Engineer: What is the target?

Analyst: A DUF1801 domain-containing protein from Micrococcales. The site combines strand residues with loops bearing aromatic and charged side chains.

Engineer: Our binder is a nanobody, numbered sequentially along its chain.

The target sequence is: MTAADTPAAATPGTVDEYVAGFPDDVRPVLEQVRDALRRALPGAEEKIRYGMPALMFADRYGIHFAGWKKHVGLYPVGELEPDLEVEVAPHRAKKDTLQFFYRDDVPYELIERVARSLAQRHTG

The starting nanobody is: QVQLQESGGGLVQAGGSLRLTCALSERDTDDLITGWFRQPPGKEREFVASLFSIVNYTHYTDSVKGRFTISRDNAENTLYLQMNSLKTEDTAVYYCAASDVLELDRARDADYWGQGTQVTVSS

Computed backbone of the complex, before any changes:
């Protein structure tokens, strides 16, 4: 099994290994999402959780992203402040899921603001 | 807002099987990490299994690995625990649980709980 959206014969141990397993046209998108999260979450530990990259910024809180055939998913994204929620509405797929389709130009600055908002809500 | 309701518990002989069901009240919640905990008589709630459907992730406590299977039917908005080869030490109240923050390895991680369903395994 070598599909980009599923673990290969071994689960990646690092975010670098995870991203390296994707096609050339997807890999830069994943790196830019990763970079947006890093900017929002300075000092966050990066690790693999649930088979996907996570940036951890509090005891129980992390923001996860995963590459799929047609989109990048961001998890979990709970309820945001009203103005930001309006901006993410086209990307909201489920209760706590945002999806950013490669075809639609991924909005890295919006992702950064989402991650920053989530960090502020959970920092104490 | 997310309400969980378990069913399917009962009395069963060792070696037997049961299937627990957990109905979730809110649609489009298959992006939550969900799972099962159990509370044996006189003990604290302990982790049994968890599922994050988006990436087909499952995790089981060692004592149930190979015997229990967690699954979800998104059309019915229902989480299942198939319990096979039951042992007397599996006797417990079983609880369905979910988390808003993708952490569900310990009871304190759960943000939502069901009311519990009793499973009793006789020797």
């Amino acid at each position: 099994m070598t599909a980009a959206d599923t673990p290969a014969a071994a689960t990646p141990g690092t975010v670098d290994e995870y991203v390296a397993g994707f096609p050339d046209d997807v890999r830069p998108v994943l790196e830019q999402v990763r970079d947006a999260l890093r900017r929002a979450l300075p000092g966050a530990e990066e690790k693999i959780r649930y088979g996907m990259p996570a940036l951890m910024f509090a005891d129980r809180y992390g923001i996860h992203f995963a590459g799929w055939k047609k989109h990048v998913g961001l998890y979990p994204v709970g309820e945001l402040e009203p103005d930001l929620e309006v901006e993410v509405a086209p990307h909201r797929a489920k209760k706590d899921t945002l999806q950013f389709f490669y075809r639609d130009d991924v909005p890295y600055e919006l992702i950064e603001r989402v991650a920053r908002s989530l960090a502020q809500r959970h920092t104490g | 807002q997310v309400q969980l309701q378990e069913s399917g518990g009962g009395l069963v002989q060792a070696g037997g099987s049961l299937r627990l069901t957990c109905a979730l009240s809110e649609r489009d919640t298959d992006d939550l990490i969900t799972g099962w905990f159990r509370q044996p008589p006189g003990k604290e709630r302990e982790f049994v299994a968890s599922l994050f459907s988006i990436v087909n992730y499952t995790h089981y406590t060692d004592s149930v690995k190979g015997r229990f299977t967690i699954s979800r039917d998104n059309a019915e908005n229902t989480l299942y625990l198939q319990m096979n080869s039951l042992k007397t030490e599996d006797t417990a109240v079983y609880y369905c649980a979910a988390s808003d923050v993708l952490e569900l390895d310990r009871a304190r991680d759960a943000d939502y709980w069901g009311q519990g369903t009793q499973v009793t395994v006789s020797s």

Analyst: Every structure and binding effect here is computed, and however plausible, none is measured.

Engineer: What happens with arginine in place of the binder's Asp100?

Analyst: This CDR3 aspartate pairs with target Lys95 but sits near the like-charged Asp96. The modelled interaction gets stronger, making this design the current lead. Arginine forms salt bridges with target Glu79 and Asp96, which probably outweigh its proximity to Lys95.

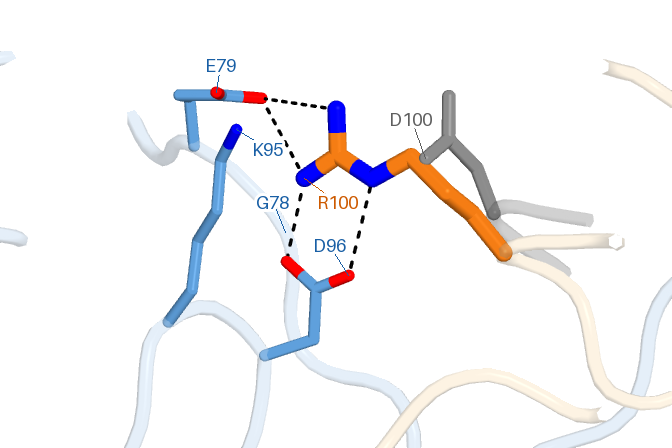
Arginine in place of Asp100 near target Glu79, Lys95 and Asp96, with the old side chain gray, the new one orange and target residues blue. These views use one predicted model apiece and draw its polar contacts as dashes; the description keeps to bonds found in a majority of the models.

Engineer: And glutamate in place of Asp31, with glutamine in place of Leu102?

Analyst: Asp31, in CDR1, hydrogen-bonds to target Thr97 and the Asp96 backbone, while Leu102, in CDR3, rests against target Tyr50, His64, Tyr75 and Pro76. The design is predicted to bind more weakly. The pose shifts, and glutamine keeps only Pro76 of those four packing partners. Lost hydrophobic contact may matter, though either edit could be responsible.

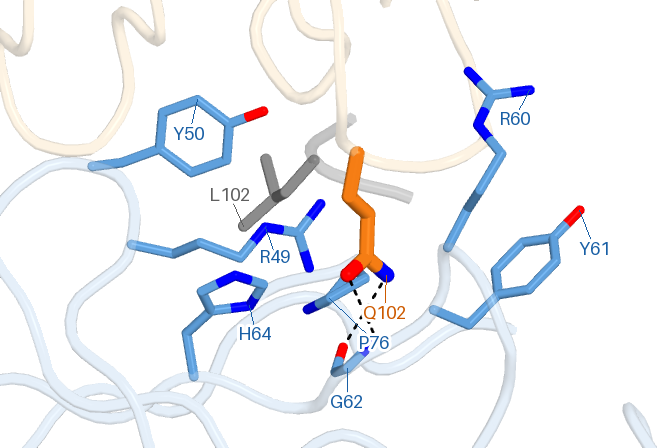
Glutamine in place of Leu102, with target Tyr50, Gly62, His64 and Pro76.

Engineer: What about methionine in place of Asp28 and isoleucine in place of Asp31?

Analyst: In CDR1, Asp28 only grazes target Lys94 and Lys95, whereas Asp31 hydrogen-bonds to that loop. The pair is predicted to be strongly deleterious. No reliable pose emerges, so I can only suspect that two hydrophobic side chains suit this charged loop poorly.

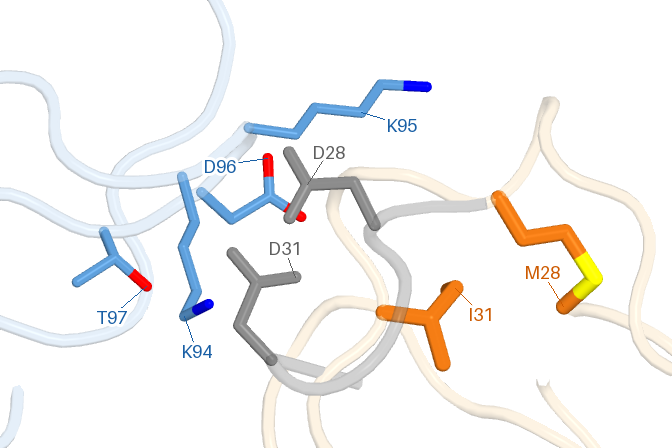
Methionine in place of Asp28 and isoleucine in place of Asp31, laid onto the earlier pose beside target Lys94 through Thr97.

Engineer: How does threonine in place of Tyr57 fare?

Analyst: This CDR2 tyrosine lies against target Tyr50. The edit is predicted to be neutral, so the current lead stands. Threonine keeps that contact and hydrogen-bonds to the Tyr50 backbone, but binder Leu102 loses its hold on Tyr50. Gains and losses may cancel.

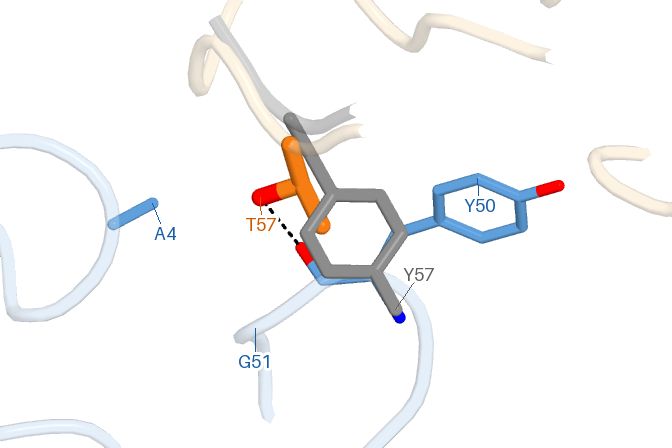
Threonine in place of Tyr57, near target Ala4, Tyr50 and Gly51.

Engineer: Suppose we put aspartate in place of Leu102.

Analyst: Besides its hydrophobic contacts, leucine makes backbone hydrogen bonds to target Arg49 and Tyr50. The modelled interaction gets weaker. Aspartate pairs with target Arg60 but leaves His64, Tyr75 and Pro76, and binder Glu103 loses its salt bridge to Arg49. The new ion pair apparently cannot repay those losses.

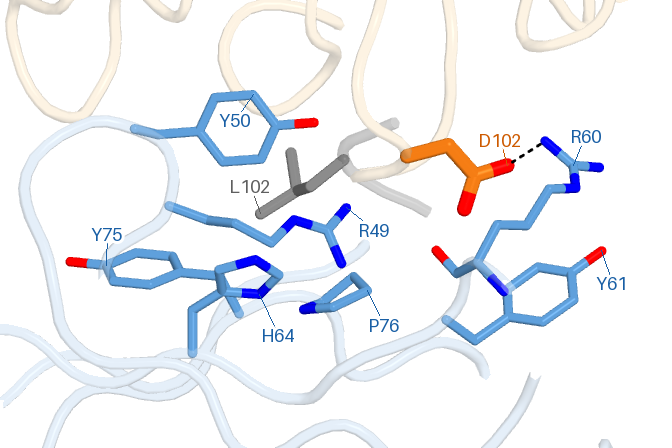
Aspartate in place of Leu102, with target Arg49, Arg60, His64 and Tyr75.

Engineer: And arginine in place of Ile54?

Analyst: Ile54, in CDR2, contacts target Tyr75 and Lys94. This design is predicted to bind far more weakly. Arginine still meets Tyr75, but it brings a positive charge close to Lys94, and repulsion is the likely cost.

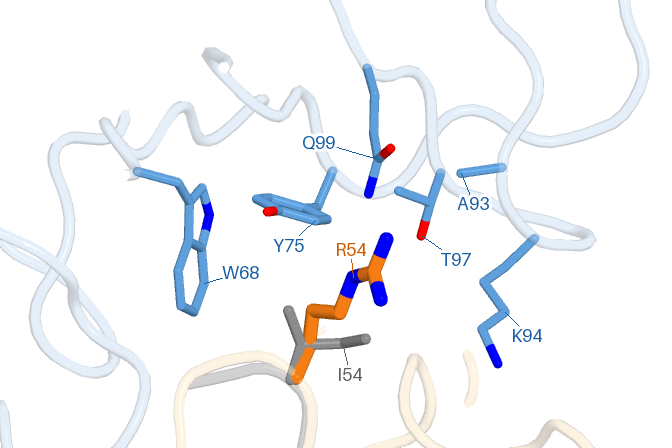
Arginine in place of Ile54, near target Trp68, Tyr75 and Lys94.

Engineer: What does methionine in place of Leu102 do?

Analyst: It replaces the branched side chain nestled among target Tyr50, His64, Tyr75 and Pro76. The edit is predicted to be deleterious. Methionine retains the last three but loses both the packing and the backbone hydrogen bond with Tyr50. Leucine's shape seems to count along with its hydrophobicity.

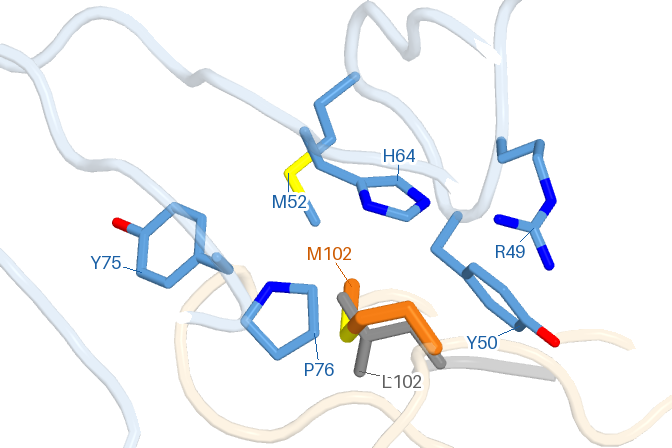
Methionine in place of Leu102, among target Tyr50, His64, Tyr75 and Pro76.

Engineer: What about histidine in place of Asp31 and glycine in place of Leu32?

Analyst: Asp31 hydrogen-bonds to target Asp96 and Thr97, and neighbouring Leu32 merely brushes Asp96. The modelled interaction gets much weaker, and the pose is too uncertain to read. Histidine may disrupt those bonds, or glycine may loosen CDR1; the two effects cannot be separated.

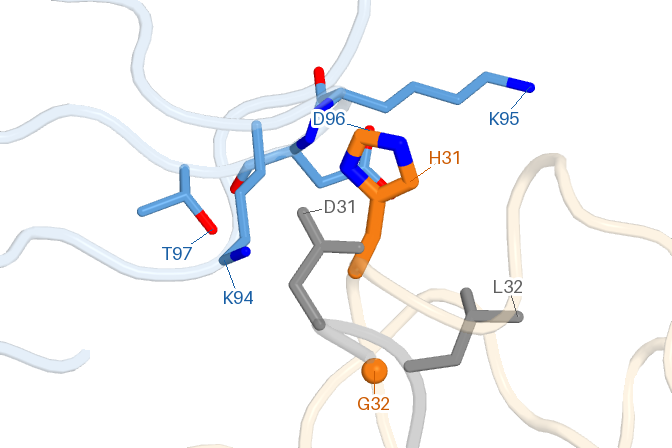
Histidine in place of Asp31 and glycine in place of Leu32, overlaid on the earlier pose near target Lys94 through Thr97.

Engineer: And phenylalanine in place of Tyr57, with lysine in place of Arg100?

Analyst: Tyr57 leans on target Tyr50, and Arg100 bridges target Glu79 and Asp96. Much weaker binding is predicted. Phenylalanine preserves the Tyr50 contact, while lysine loses both salt bridges and just skims target Pro76, which casts suspicion on the lysine.

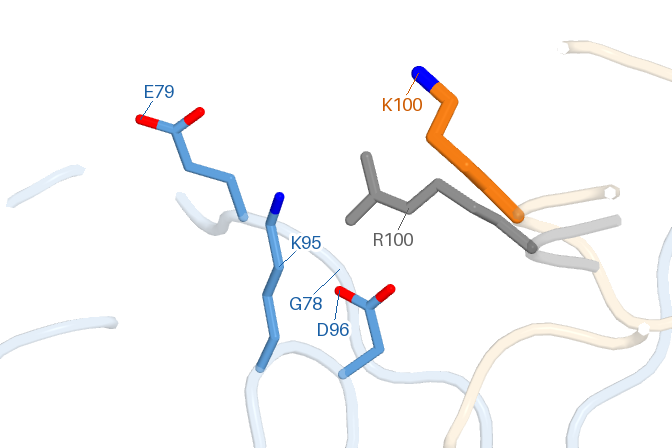
Lysine in place of Arg100, with target Gly78, Glu79, Lys95 and Asp96.

Engineer: What about lysine in place of Arg100 alone?

Analyst: That isolates the residue pairing with target Glu79 and Asp96. It is predicted to be strongly deleterious by itself. Both salt bridges vanish again, so positive charge is not enough. Arginine's longer reach and broad guanidinium group probably make the pairing possible.

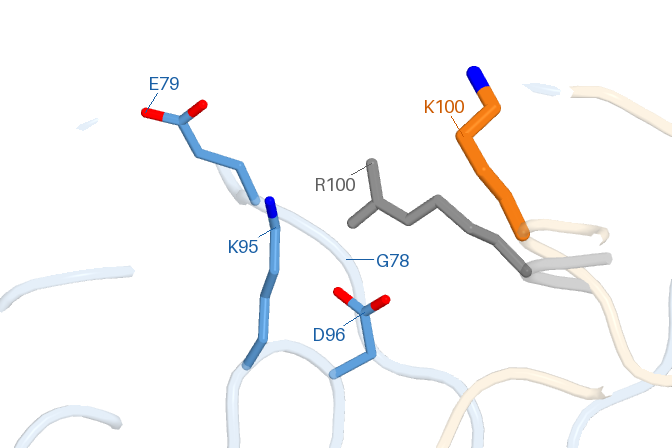
Lysine in place of Arg100 as a single edit, near target Glu79 and Asp96.

Engineer: How about threonine in place of Val55?

Analyst: This CDR2 valine sits against target Trp68. The design is predicted to bind more tightly and becomes the current lead. Threonine, similar in shape, keeps Trp68 and adds a hydrogen bond to the target's Tyr50 backbone, a plausible source of the gain. Binder Phe52 also picks up Tyr50, and Ile54 reaches Trp68.

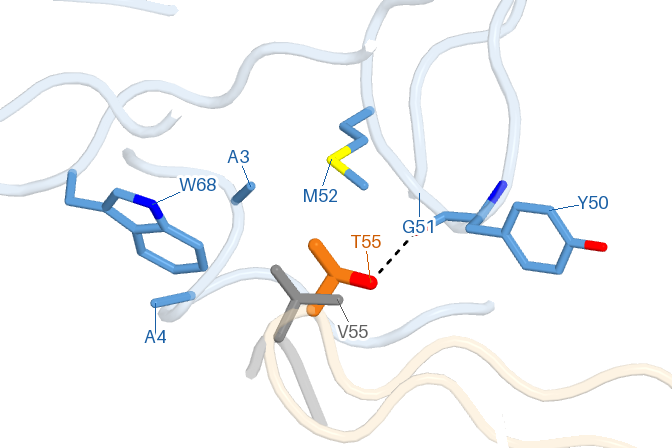
Threonine in place of Val55, with target Tyr50, Gly51 and Trp68.

Engineer: And isoleucine in place of Phe52?

Analyst: The ring of Phe52, in CDR2, touches target Tyr50, Met52 and Tyr75. With this edit the modelled interaction gets weaker. Isoleucine holds only Tyr50, and seems too small to span all three.

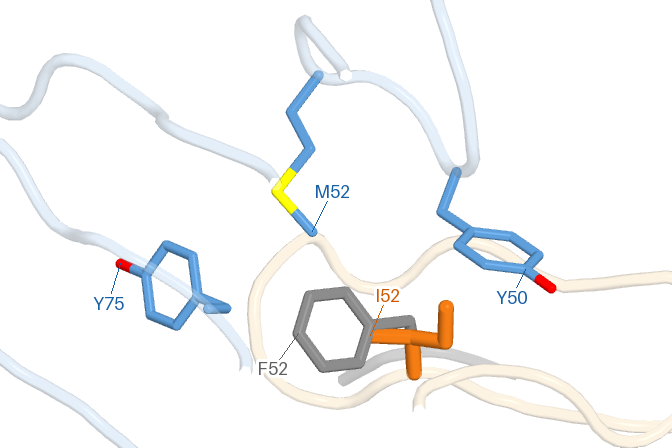
Isoleucine in place of Phe52, near target Tyr50, Met52 and Tyr75.

Engineer: What follows from lysine in place of Arg106?

Analyst: Arg106, in CDR3, lies near the like-charged target Arg60. Predicted binding is essentially unchanged, and the edit is not kept. Lysine makes no lasting target contact, suggesting that the nearby charge costs little.

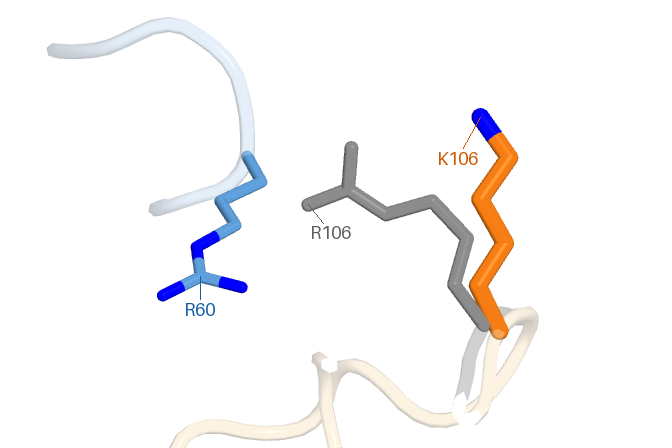
Lysine in place of Arg106, shown with target Arg60.

Engineer: Take asparagine in place of Tyr57 and glutamate in place of Arg100.

Analyst: In the current lead, Tyr57 meets target Tyr50, and Arg100 pairs with target Asp96. The modelled interaction gets far weaker. Asparagine contacts Tyr50 and Gly51, but glutamate forfeits the salt bridge. That loss is the likelier cause, given the lysine result at 100, although neither edit is isolated.

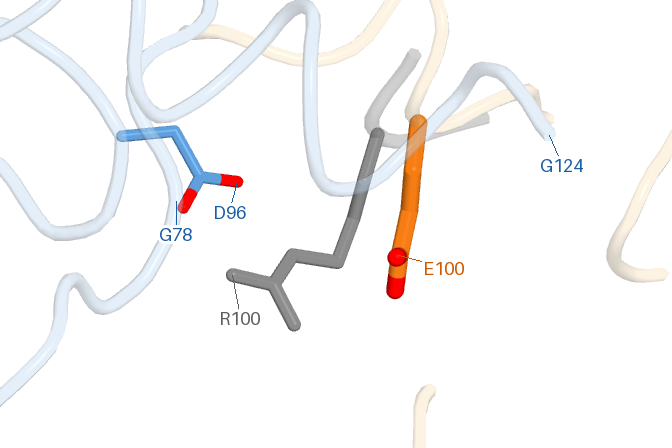
Glutamate in place of Arg100, with target Gly78 and Asp96.

Engineer: And leucine in place of Ile33, with glutamate in place of Asp105?

Analyst: Ile33, in CDR1, packs against target Tyr50, which Asp105 in CDR3 scarcely reaches. Together the edits are predicted to be beneficial, and both enter the current lead. Leucine keeps Tyr50, and glutamate only brushes target Arg60. These contacts don't explain the gain, and neither edit can be credited alone.

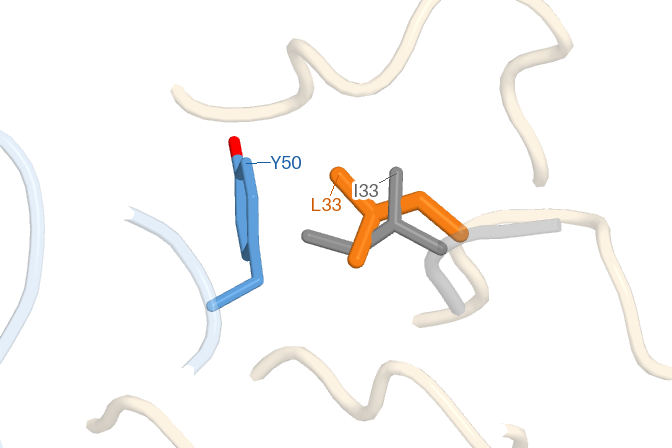
Leucine in place of Ile33, beside target Tyr50.

Engineer: What about valine in place of Phe52 and tryptophan in place of Tyr57?

Analyst: Phe52 spans target Tyr50, Met52 and Tyr75, while Tyr57 now touches target Ala4, Tyr50 and Gly51. The design is predicted to bind much more weakly. Each new residue retains only Tyr50. Valine probably leaves a gap, as isoleucine seems to at 52, but tryptophan may share the blame.

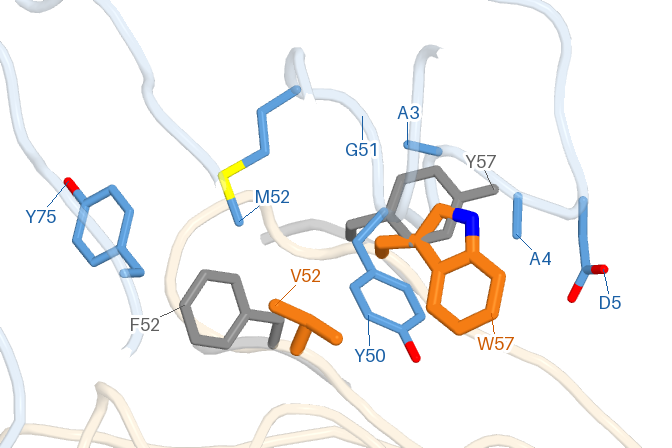
Valine in place of Phe52 and tryptophan in place of Tyr57, with target Ala4, Tyr50, Met52 and Tyr75.

Engineer: How does isoleucine in place of Tyr57 do?

Analyst: It removes the ring that meets target Ala4, Tyr50 and Gly51. The modelled interaction stays about the same, and so the current lead keeps tyrosine. Isoleucine holds Tyr50 and Gly51. As with threonine here, the ring appears dispensable.

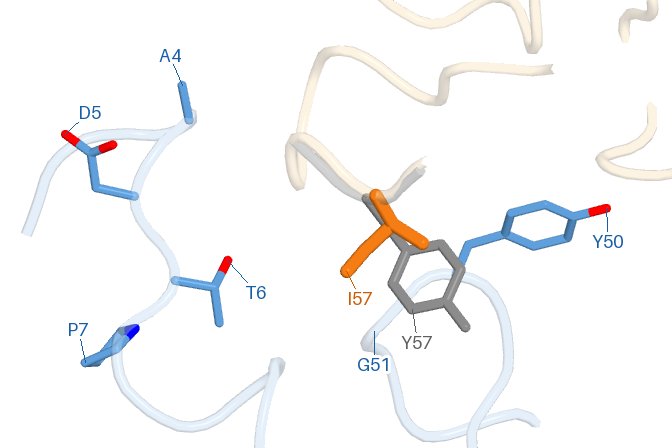
Isoleucine in place of Tyr57, near target Ala4, Tyr50 and Gly51.

Engineer: And tyrosine in place of Thr55, with glutamate in place of Arg106?

Analyst: Thr55 touches target Trp68 and hydrogen-bonds to the Tyr50 backbone, and Arg106 lies against target Arg60. The combination is predicted to be strongly deleterious. Tyrosine touches more of the target and glutamate pairs with Arg60, yet that Tyr50 hydrogen bond goes, as does binder Phe52's contact with Tyr50. Tyrosine's bulk may disturb the fit, though the edits are not separated.

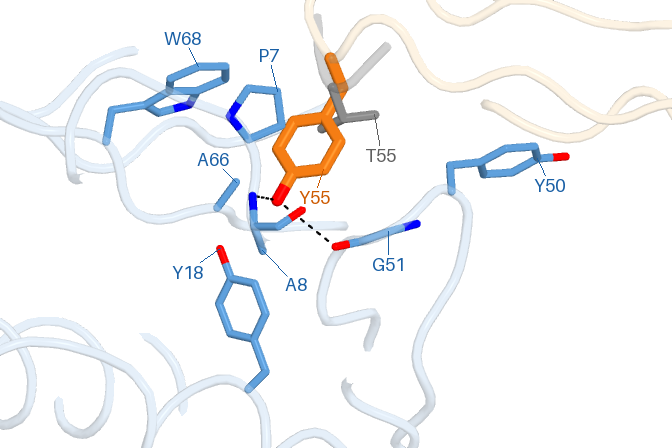
Tyrosine in place of Thr55, among target Pro7, Tyr50, Gly51 and Trp68.

Engineer: Which design is best overall?

Analyst: The one carrying Leu33, Thr55, Arg100 and Glu105. It is predicted to bind far more tightly than the starting nanobody, and its interface is modelled with confidence.

Its sequence is: QVQLQESGGGLVQAGGSLRLTCALSERDTDDLLTGWFRQPPGKEREFVASLFSITNYTHYTDSVKGRFTISRDNAENTLYLQMNSLKTEDTAVYYCAASRVLELERARDADYWGQGTQVTVSS

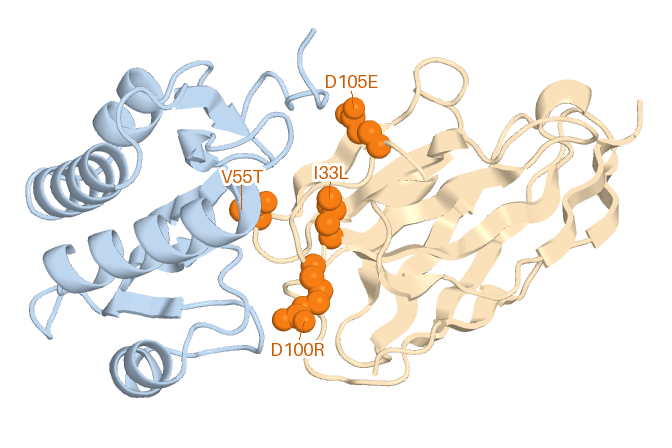
The whole final complex, with the target pale blue, the binder pale orange and side chains that differ from the start as orange spheres.

Engineer: So what does this target want from a binder?

Analyst: The predictions favor close hydrophobic packing around target Tyr50 and Tyr75, using an aromatic ring at binder position 52, leucine at 102 and an uncharged, hydrophobic residue at 54. At 55 they favor a small side chain that can hydrogen-bond to the target backbone, and at 100, arginine facing target Asp96. Binder Asp30 and Asp31 engage the target's Lys94 loop, and Glu103 pairs with target Arg49 and Arg60, although none of these three is edited alone. Leu33 and Glu105 are supported only as a pair, while 57 and 106 tolerate some substitution.

The predictions argue against shrinking Phe52, placing positive charge at 54, replacing Arg100 even with lysine, or trading Leu102's packing for polar contacts. Every design that alters Asp31 also fares worse, though always with another edit alongside.